# Fitting a nanobody to a helical surface

How can a binder grip a helical surface where charged side chains sit among threonines, valines and leucines? It must exclude water from the nonpolar parts without burying unpartnered charges. The target here is a glutamyl-tRNA reductase dimerisation domain-containing protein from Haloferacaceae, and the binder is a nanobody. All structures and binding effects come from computation rather than measurement.

Target: MTDLSPDVHAVLTQLLDEAREHVRAGDSETAYELVETGETVTKNKVPAGELKARLLHGWAELPSLVEHDPAVATEYLQSMQRLLDEQSG

Starting nanobody: QVKLEESGGGSVQTGGSLRLTCAASGRIFSLLNVGWFRQAPGKEREFVSGINGNGGILGYADSVKGRFTISRDNAKNTVDLQMNSLKPEDTAIYYCAATALQRTTLAESDLDYWGQGTQVTVSS

Predicted structure:
Amino acid sequence: MTDLSPDVHAVLTQLLDEAREHVRAGDSETAYELVETGETVTKNKVPAGELKARLLHGWAELPSLVEHDPAVATEYLQSMQRLLDEQSG
Amino acid sequence: QVKLEESGGGSVQTGGSLRLTCAASGRIFSLLNVGWFRQAPGKEREFVSGINGNGGILGYADSVKGRFTISRDNAKNTVDLQMNSLKPEDTAIYYCAATALQRTTLAESDLDYWGQGTQVTVSS
């Protein structure tokens, strides 16, 4: 079980929400930056373990989805949010 | 895509002034808290000043209060540190650093992005 601090949970949630908003708006450039920032926060602040590995996989998949299938990218971002909520619940 | 670059460093006499600029690339600058840190030879890197995305000041080190002023311009993607009344003790490499964490203080361990640093040298 990975202990995720509330501050890290909150910033990852904010980055996922912002990324979804920009994907829906067709602003892929800002979405790419938010995904990159999410990856950086995950590498630096999430403890080693299954959550970290799953989040890093998700951040790595997102640029292609944003480019080629934005609707799928939106759903994928929501699944990453559910993953975070499971770890905090 | 978020990258930080410091400029404005150099050499100045005691009592002089310098203005450091941290220029950021990218589209999410206004989400970032930004701080200035410095490292003198043989010492640990220390916090100098910080500013949140809305322009709220996150603090100043006691050694620089009244002499240094932090400000930001989100339209230009910059954070400036105006350094007045410089002393030899201010000699250091100055680093700009940033994080998306929304805390009221900036600890070095919270920063996710760092610039390469700019040298400030204050001579007698």

Numbering runs sequentially along each chain, without an antibody scheme. Every change is in the binder, and each round builds on the best design so far.

## Round 1

Does the R103G variant outperform the starting design? No, they are predicted to bind alike. In CDR3, R103 lies against target D7 and forms a salt bridge with it; glycine does neither. Binder Q102 gains a hydrogen bond to target Q14, which may compensate. The starting design stays.

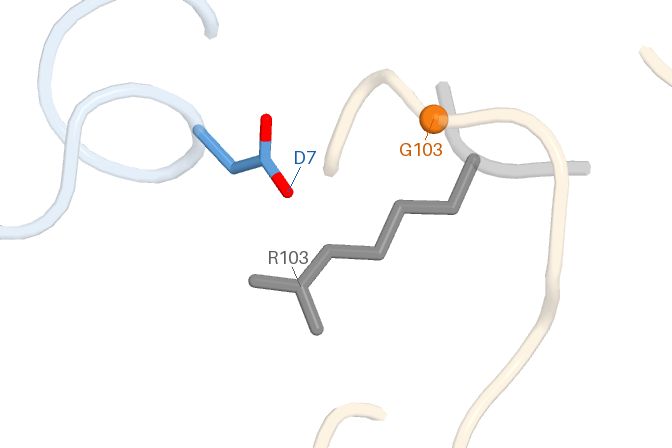
R103G beside target D7, with the old side chain gray, the new one orange and target residues blue. The close-ups each come from a single predicted structure, whose polar contacts are dashed; a bond that most other predictions lack is treated as absent in the text.

## Round 2

Would I28R with A100F alter binding? Yes, it is predicted to weaken, and no reliable pose emerges. I28 in CDR1 rests on target L34 and T37, while A100 in CDR3 grazes target V11 and T37. Charge at the first position or bulk at the second could be responsible. Neither is kept.

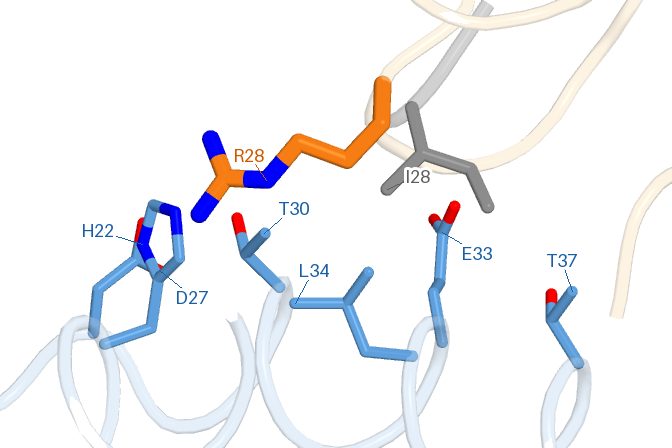
I28R overlaid on the earlier pose, near target E33, L34 and T37.

## Round 3

Do T104S and D112L in CDR3 give better affinity? No, predicted affinity is about equal, so both are dropped. Position 104 has no lasting contact either way. Leucine at 112 gives up a hydrogen bond to target N44 and a salt bridge to target K45, but lies against target V41 as well as T40. Nonpolar contact may offset the polar losses. The backbone hydrogen bond to K45 also passes from binder D110 to S109.

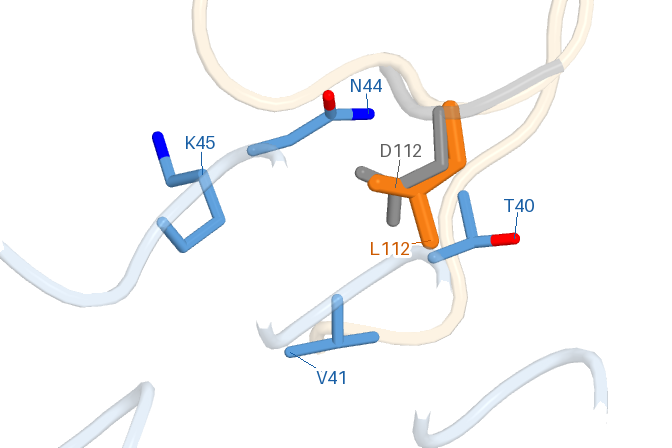
D112L with target T40, V41, N44 and K45.

## Round 4

Do R27N and R103S compromise recognition of the target? No, predicted recognition is essentially unaffected. R27 in CDR1 lies across target E29, T30 and E33. Asparagine reaches only E33, but keeps the backbone hydrogen bond and adds another hydrogen bond there. Serine at 103 merely brushes target D7. Neither change carries forward.

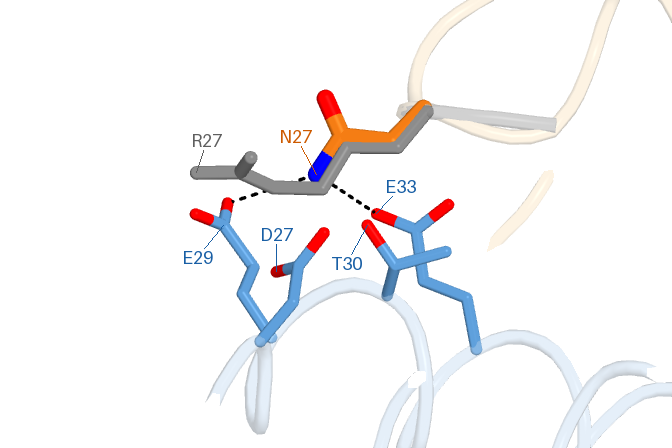
R27N with target D27, E29, T30 and E33.

## Round 5

Would N33Q in CDR1 and L106F in CDR3 be worth keeping? Not especially; modelled binding barely changes. Neither position holds the target before or after, although binder Y113 loses its hydrogen bond to target T37. The starting design remains.

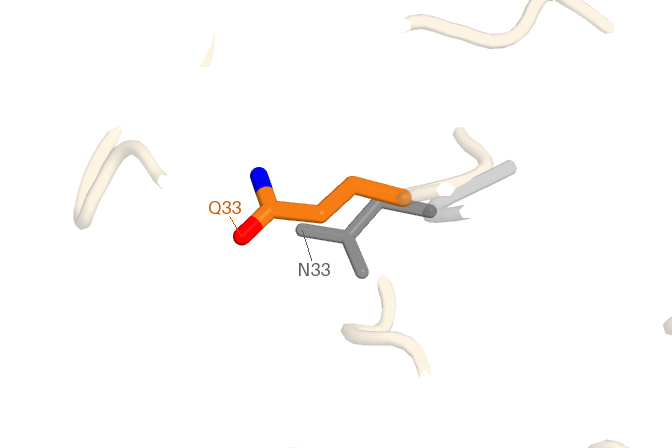
N33Q, with no target residue close enough to draw.

## Round 6

How should D110Q rank against the best design so far? Level with it in predicted binding, so it is set aside. This CDR3 residue hydrogen-bonds to target K45 through the backbone, and glutamine preserves that bond, suggesting the negative charge is dispensable. Binder Q102 again reaches target Q14.

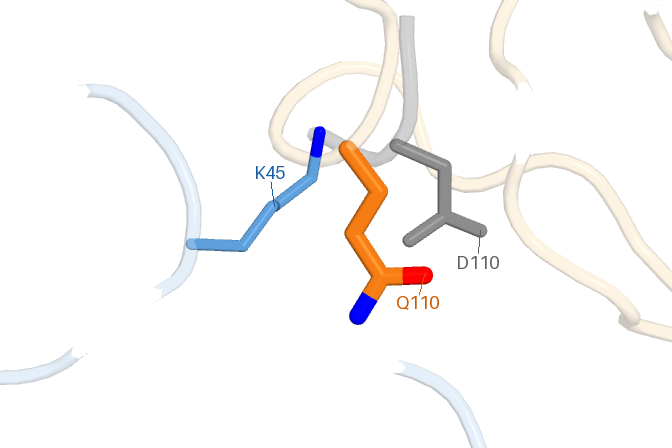
D110Q beside target K45.

## Round 7

Does I28L with D110W outperform the best design so far? No, it underperforms in prediction and yields no dependable pose. Leucine's different branching may fit poorly against target L34 and T37, or tryptophan may disturb the backbone bond to target K45. The pair leaves this unresolved and is discarded.

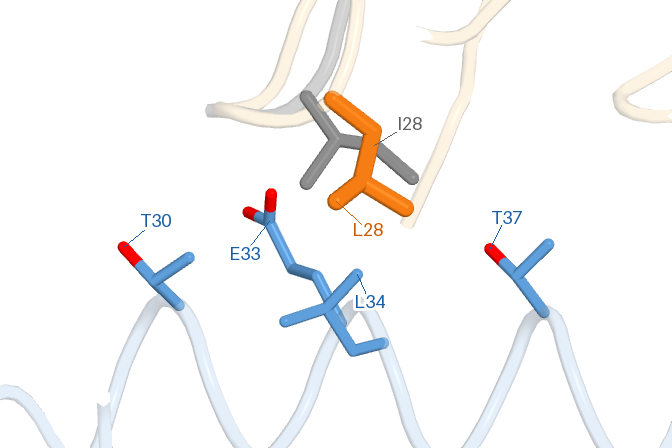
I28L with target T30, E33, L34 and T37.

## Round 8

Would R27L with L101R make the nanobody bind differently? Yes, more weakly by prediction, with an uncertain pose. Position 27 loses its polar character beside target E29 and E33. In CDR3, L101 rests against target D7 and K45, where arginine might be repelled by the lysine. Either could contribute, and neither is retained.

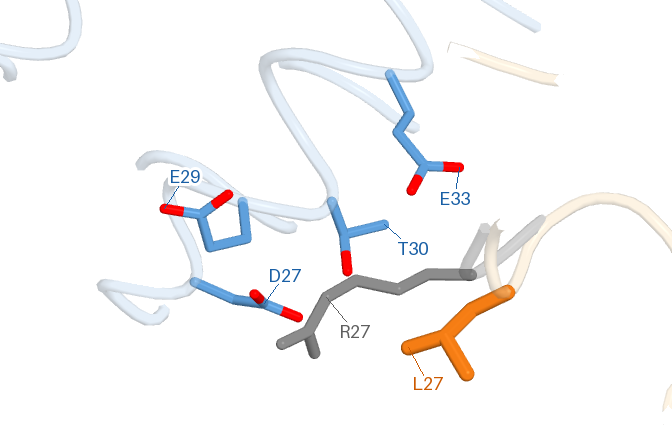
R27L overlaid on the earlier pose, near target E29, T30 and E33.

## Round 9

Do R27Y and L111D give better affinity? No, predicted affinity is poorer, and the binder cannot be placed reliably. Tyrosine removes a positive charge beside the target's glutamates, though asparagine's tolerance in round 4 argues against charge alone. L111 in CDR3 has no stable target contact, so aspartate might instead unsettle the loop. Both are dropped.

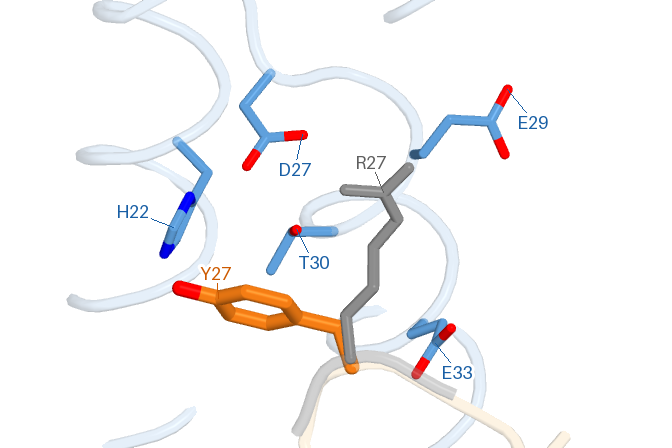
R27Y overlaid on the earlier pose, near target E29, T30 and E33.

## Round 10

Do N54R and Y113W compromise recognition? No, predicted recognition improves, and this becomes the best design so far. Position 54 in CDR2 makes no lasting contact either way. At the end of CDR3, Y113 hydrogen-bonds to target T37 and leans on target T40, whereas tryptophan lies across both. Its broader ring plausibly suits the threonine methyl groups, but a contribution from N54R cannot be excluded.

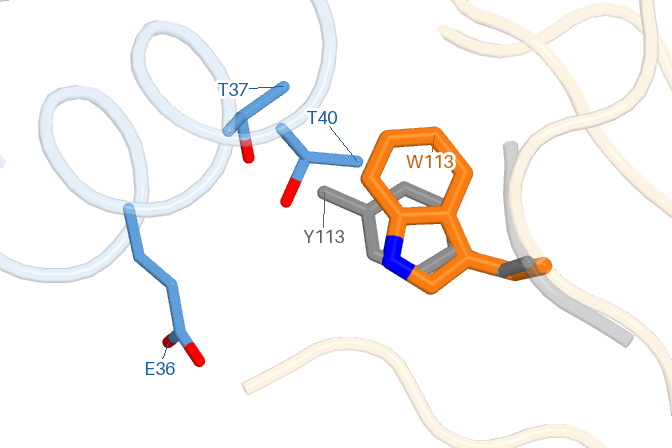
Y113W with target E36, T37 and T40.

## Round 11

Would W113L be worth keeping? No, predicted binding declines sharply, and no trustworthy pose remains. Leucine probably cannot cover target T37 and T40 as a flat ring does. This lone change shows that the position matters, and W113 stays.

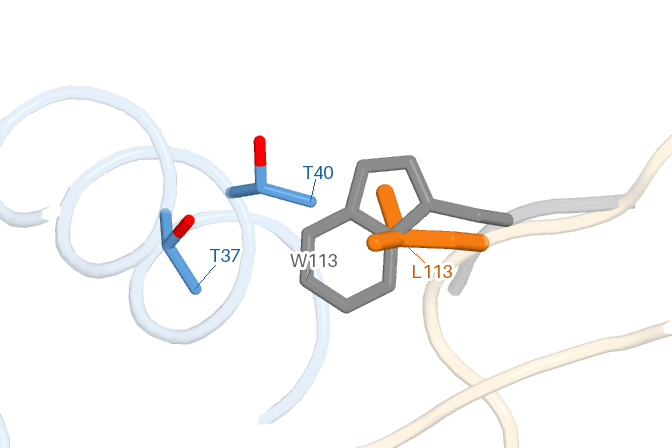
W113L beside target T37 and T40.

## Round 12

How should N33Q with L111I rank against the best design so far? Above it in predicted binding, so both carry forward. Position 33 still has no steady contact, position 111 only grazes target K45 before and after, and binder D112 stops resting on target T40. These contacts do not explain the gain. N33Q appeared in the neutral pair of round 5, but the background differs, so L111I cannot take sole credit.

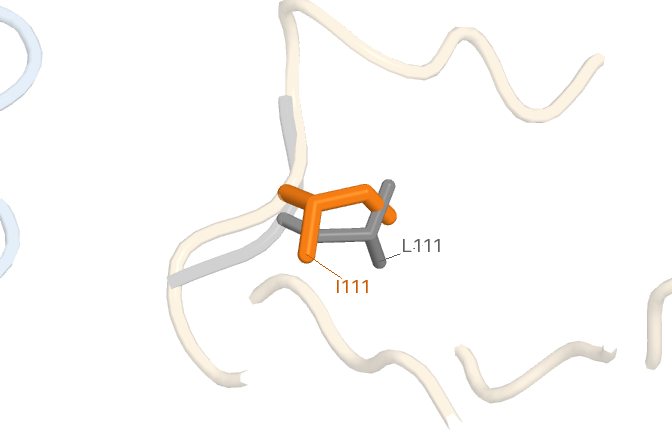
L111I, with no target residue close enough to draw.

## Round 13

Does A100G outperform the best design so far? No, it is predicted to underperform badly, with no convincing pose. Alanine only brushes target V11 and V41, yet its methyl group may fill a small space or restrain CDR3, which glycine would loosen. A100 stays.

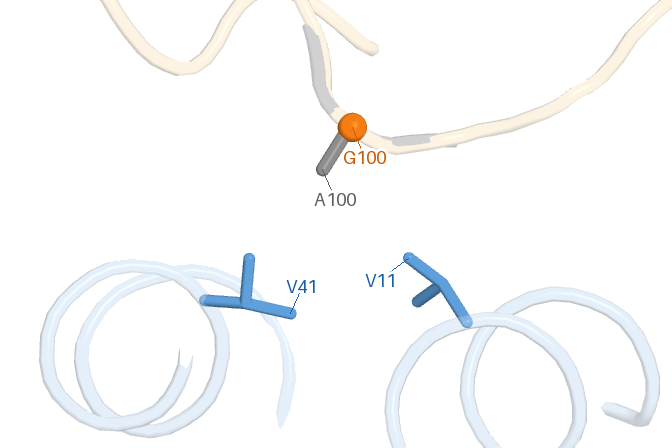
A100G with target V11 and V41.

## Round 14

Would L31S with T99M alter binding? Yes, it is predicted to become much weaker. In CDR1, serine trades light contact with target Q14 and L34 for a hydrogen bond to Q14. In CDR3, methionine loses threonine's faint contact with target K45. Binder R27 stops lying against target E29 and E33 and meets H22, while binder I28 moves from target L34 to L15. This rearrangement may outweigh the new bond, and the pair is rejected.

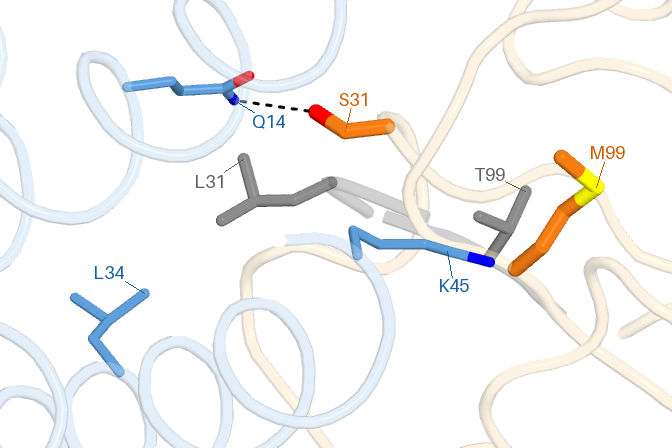
L31S and T99M with target Q14, L34 and K45.

## Round 15

Do R27K and A100L give better affinity? No, predicted affinity is poorer. Lysine reproduces arginine's contacts with target E29, T30 and E33. Leucine at 100 presses on target V11 and L15, while binder R103 no longer lies against target D7. Crowding at 100 would fit round 2, though neither round isolates it. Neither change is kept.

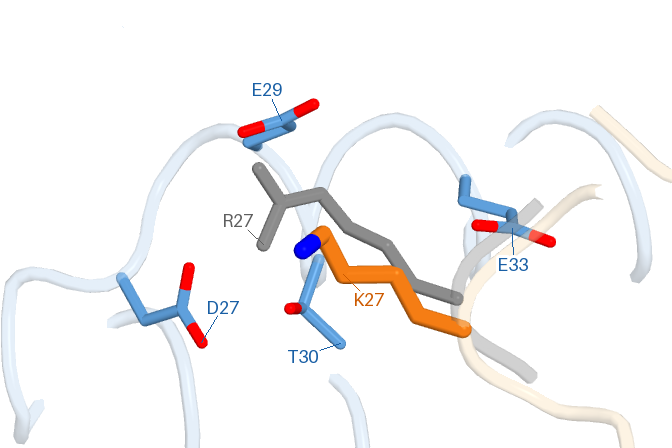
R27K with target D27, E29, T30 and E33.

## Round 16

Does L32F compromise recognition? No, predicted recognition improves greatly, making this the best design so far. Leucine at this CDR1 position has no stable target contact, but phenylalanine reaches target T37. Binder I28 shifts from T37 to target E33 while keeping L34. The ring probably fills space beside the threonine that leucine leaves open.

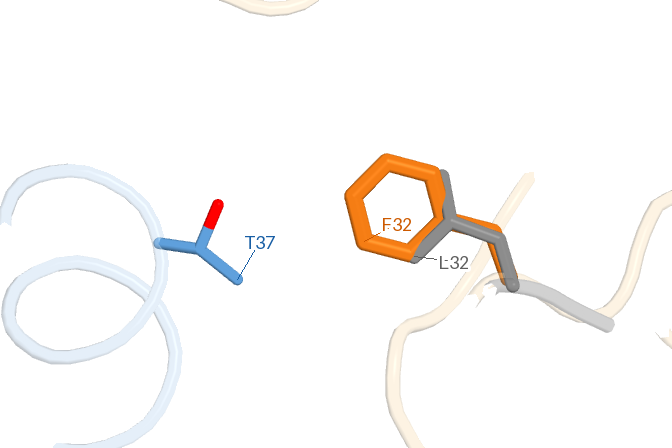
L32F beside target T37.

## Round 17

Would R103G with T104S be worth keeping? No, predicted binding falls steeply. Glycine loses the salt bridge to target D7, while position 104 still makes no steady contact. The pose shifts: binder R27 leaves target E29 and E33 for E18 and H22, and binder I28 meets target L15. Each change appeared earlier in a neutral variant, so their combination or the newer background may be responsible. Both are dropped.

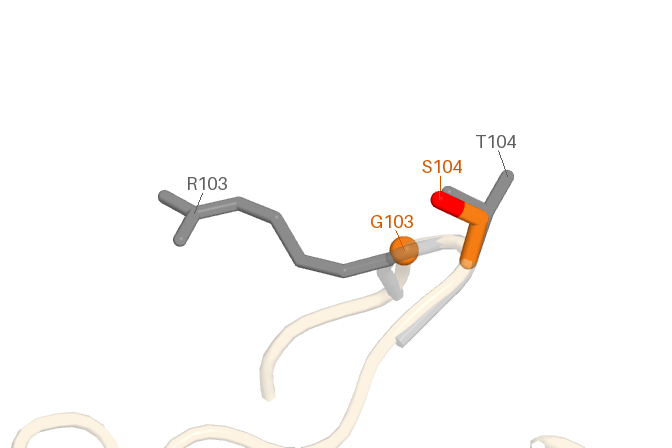
R103G and T104S, with the old binder overlaid on the new pose and no target residue close enough to draw.

## What the target asks of a binder

The best design overall comes from round 16 and carries L32F, N33Q, N54R, L111I and Y113W. It is predicted to bind far better than the start, with a confidently modelled interface.

Final nanobody: QVKLEESGGGSVQTGGSLRLTCAASGRIFSLFQVGWFRQAPGKEREFVSGINGRGGILGYADSVKGRFTISRDNAKNTVDLQMNSLKPEDTAIYYCAATALQRTTLAESDIDWWGQGTQVTVSS

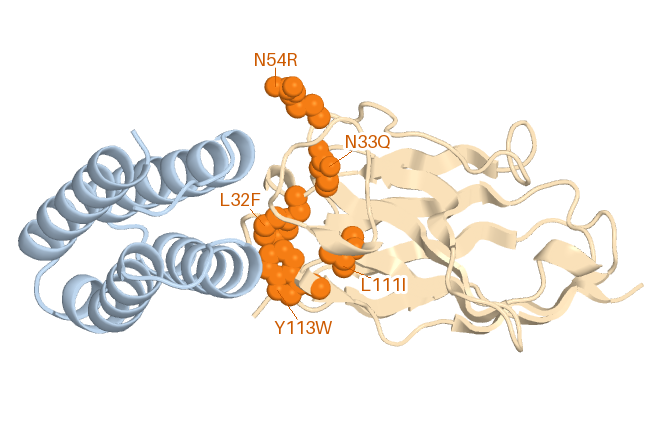
The final complex, with the target pale blue, the binder pale orange and side chains that differ from the start as orange spheres.

The predictions favor aromatic rings against the target's threonines: binder F32 on T37, and binder W113 across T37 and T40. Around them, they favor retaining the nonpolar binder residues I28, against target E33 and L34, and L101, against target V8 and K45, with a small alanine at binder position 100.

The polar contacts are more negotiable. Arginine, or asparagine in an earlier background, serves at binder position 27 beside target E33. Binder D110 holds target K45 through the backbone, and binder D112 engages target N44 and K45, although a variant with leucine there fares about as well. Binder R103, paired with target D7, is dispensable at the start but safer to retain in the final design.

The predictions argue against leucine at binder position 113 and glycine at 100. Less certainly, because these changes come in pairs, they disfavor bulk at 100, replacing I28 or L101, and changes that draw CDR1 toward target L15 and H22.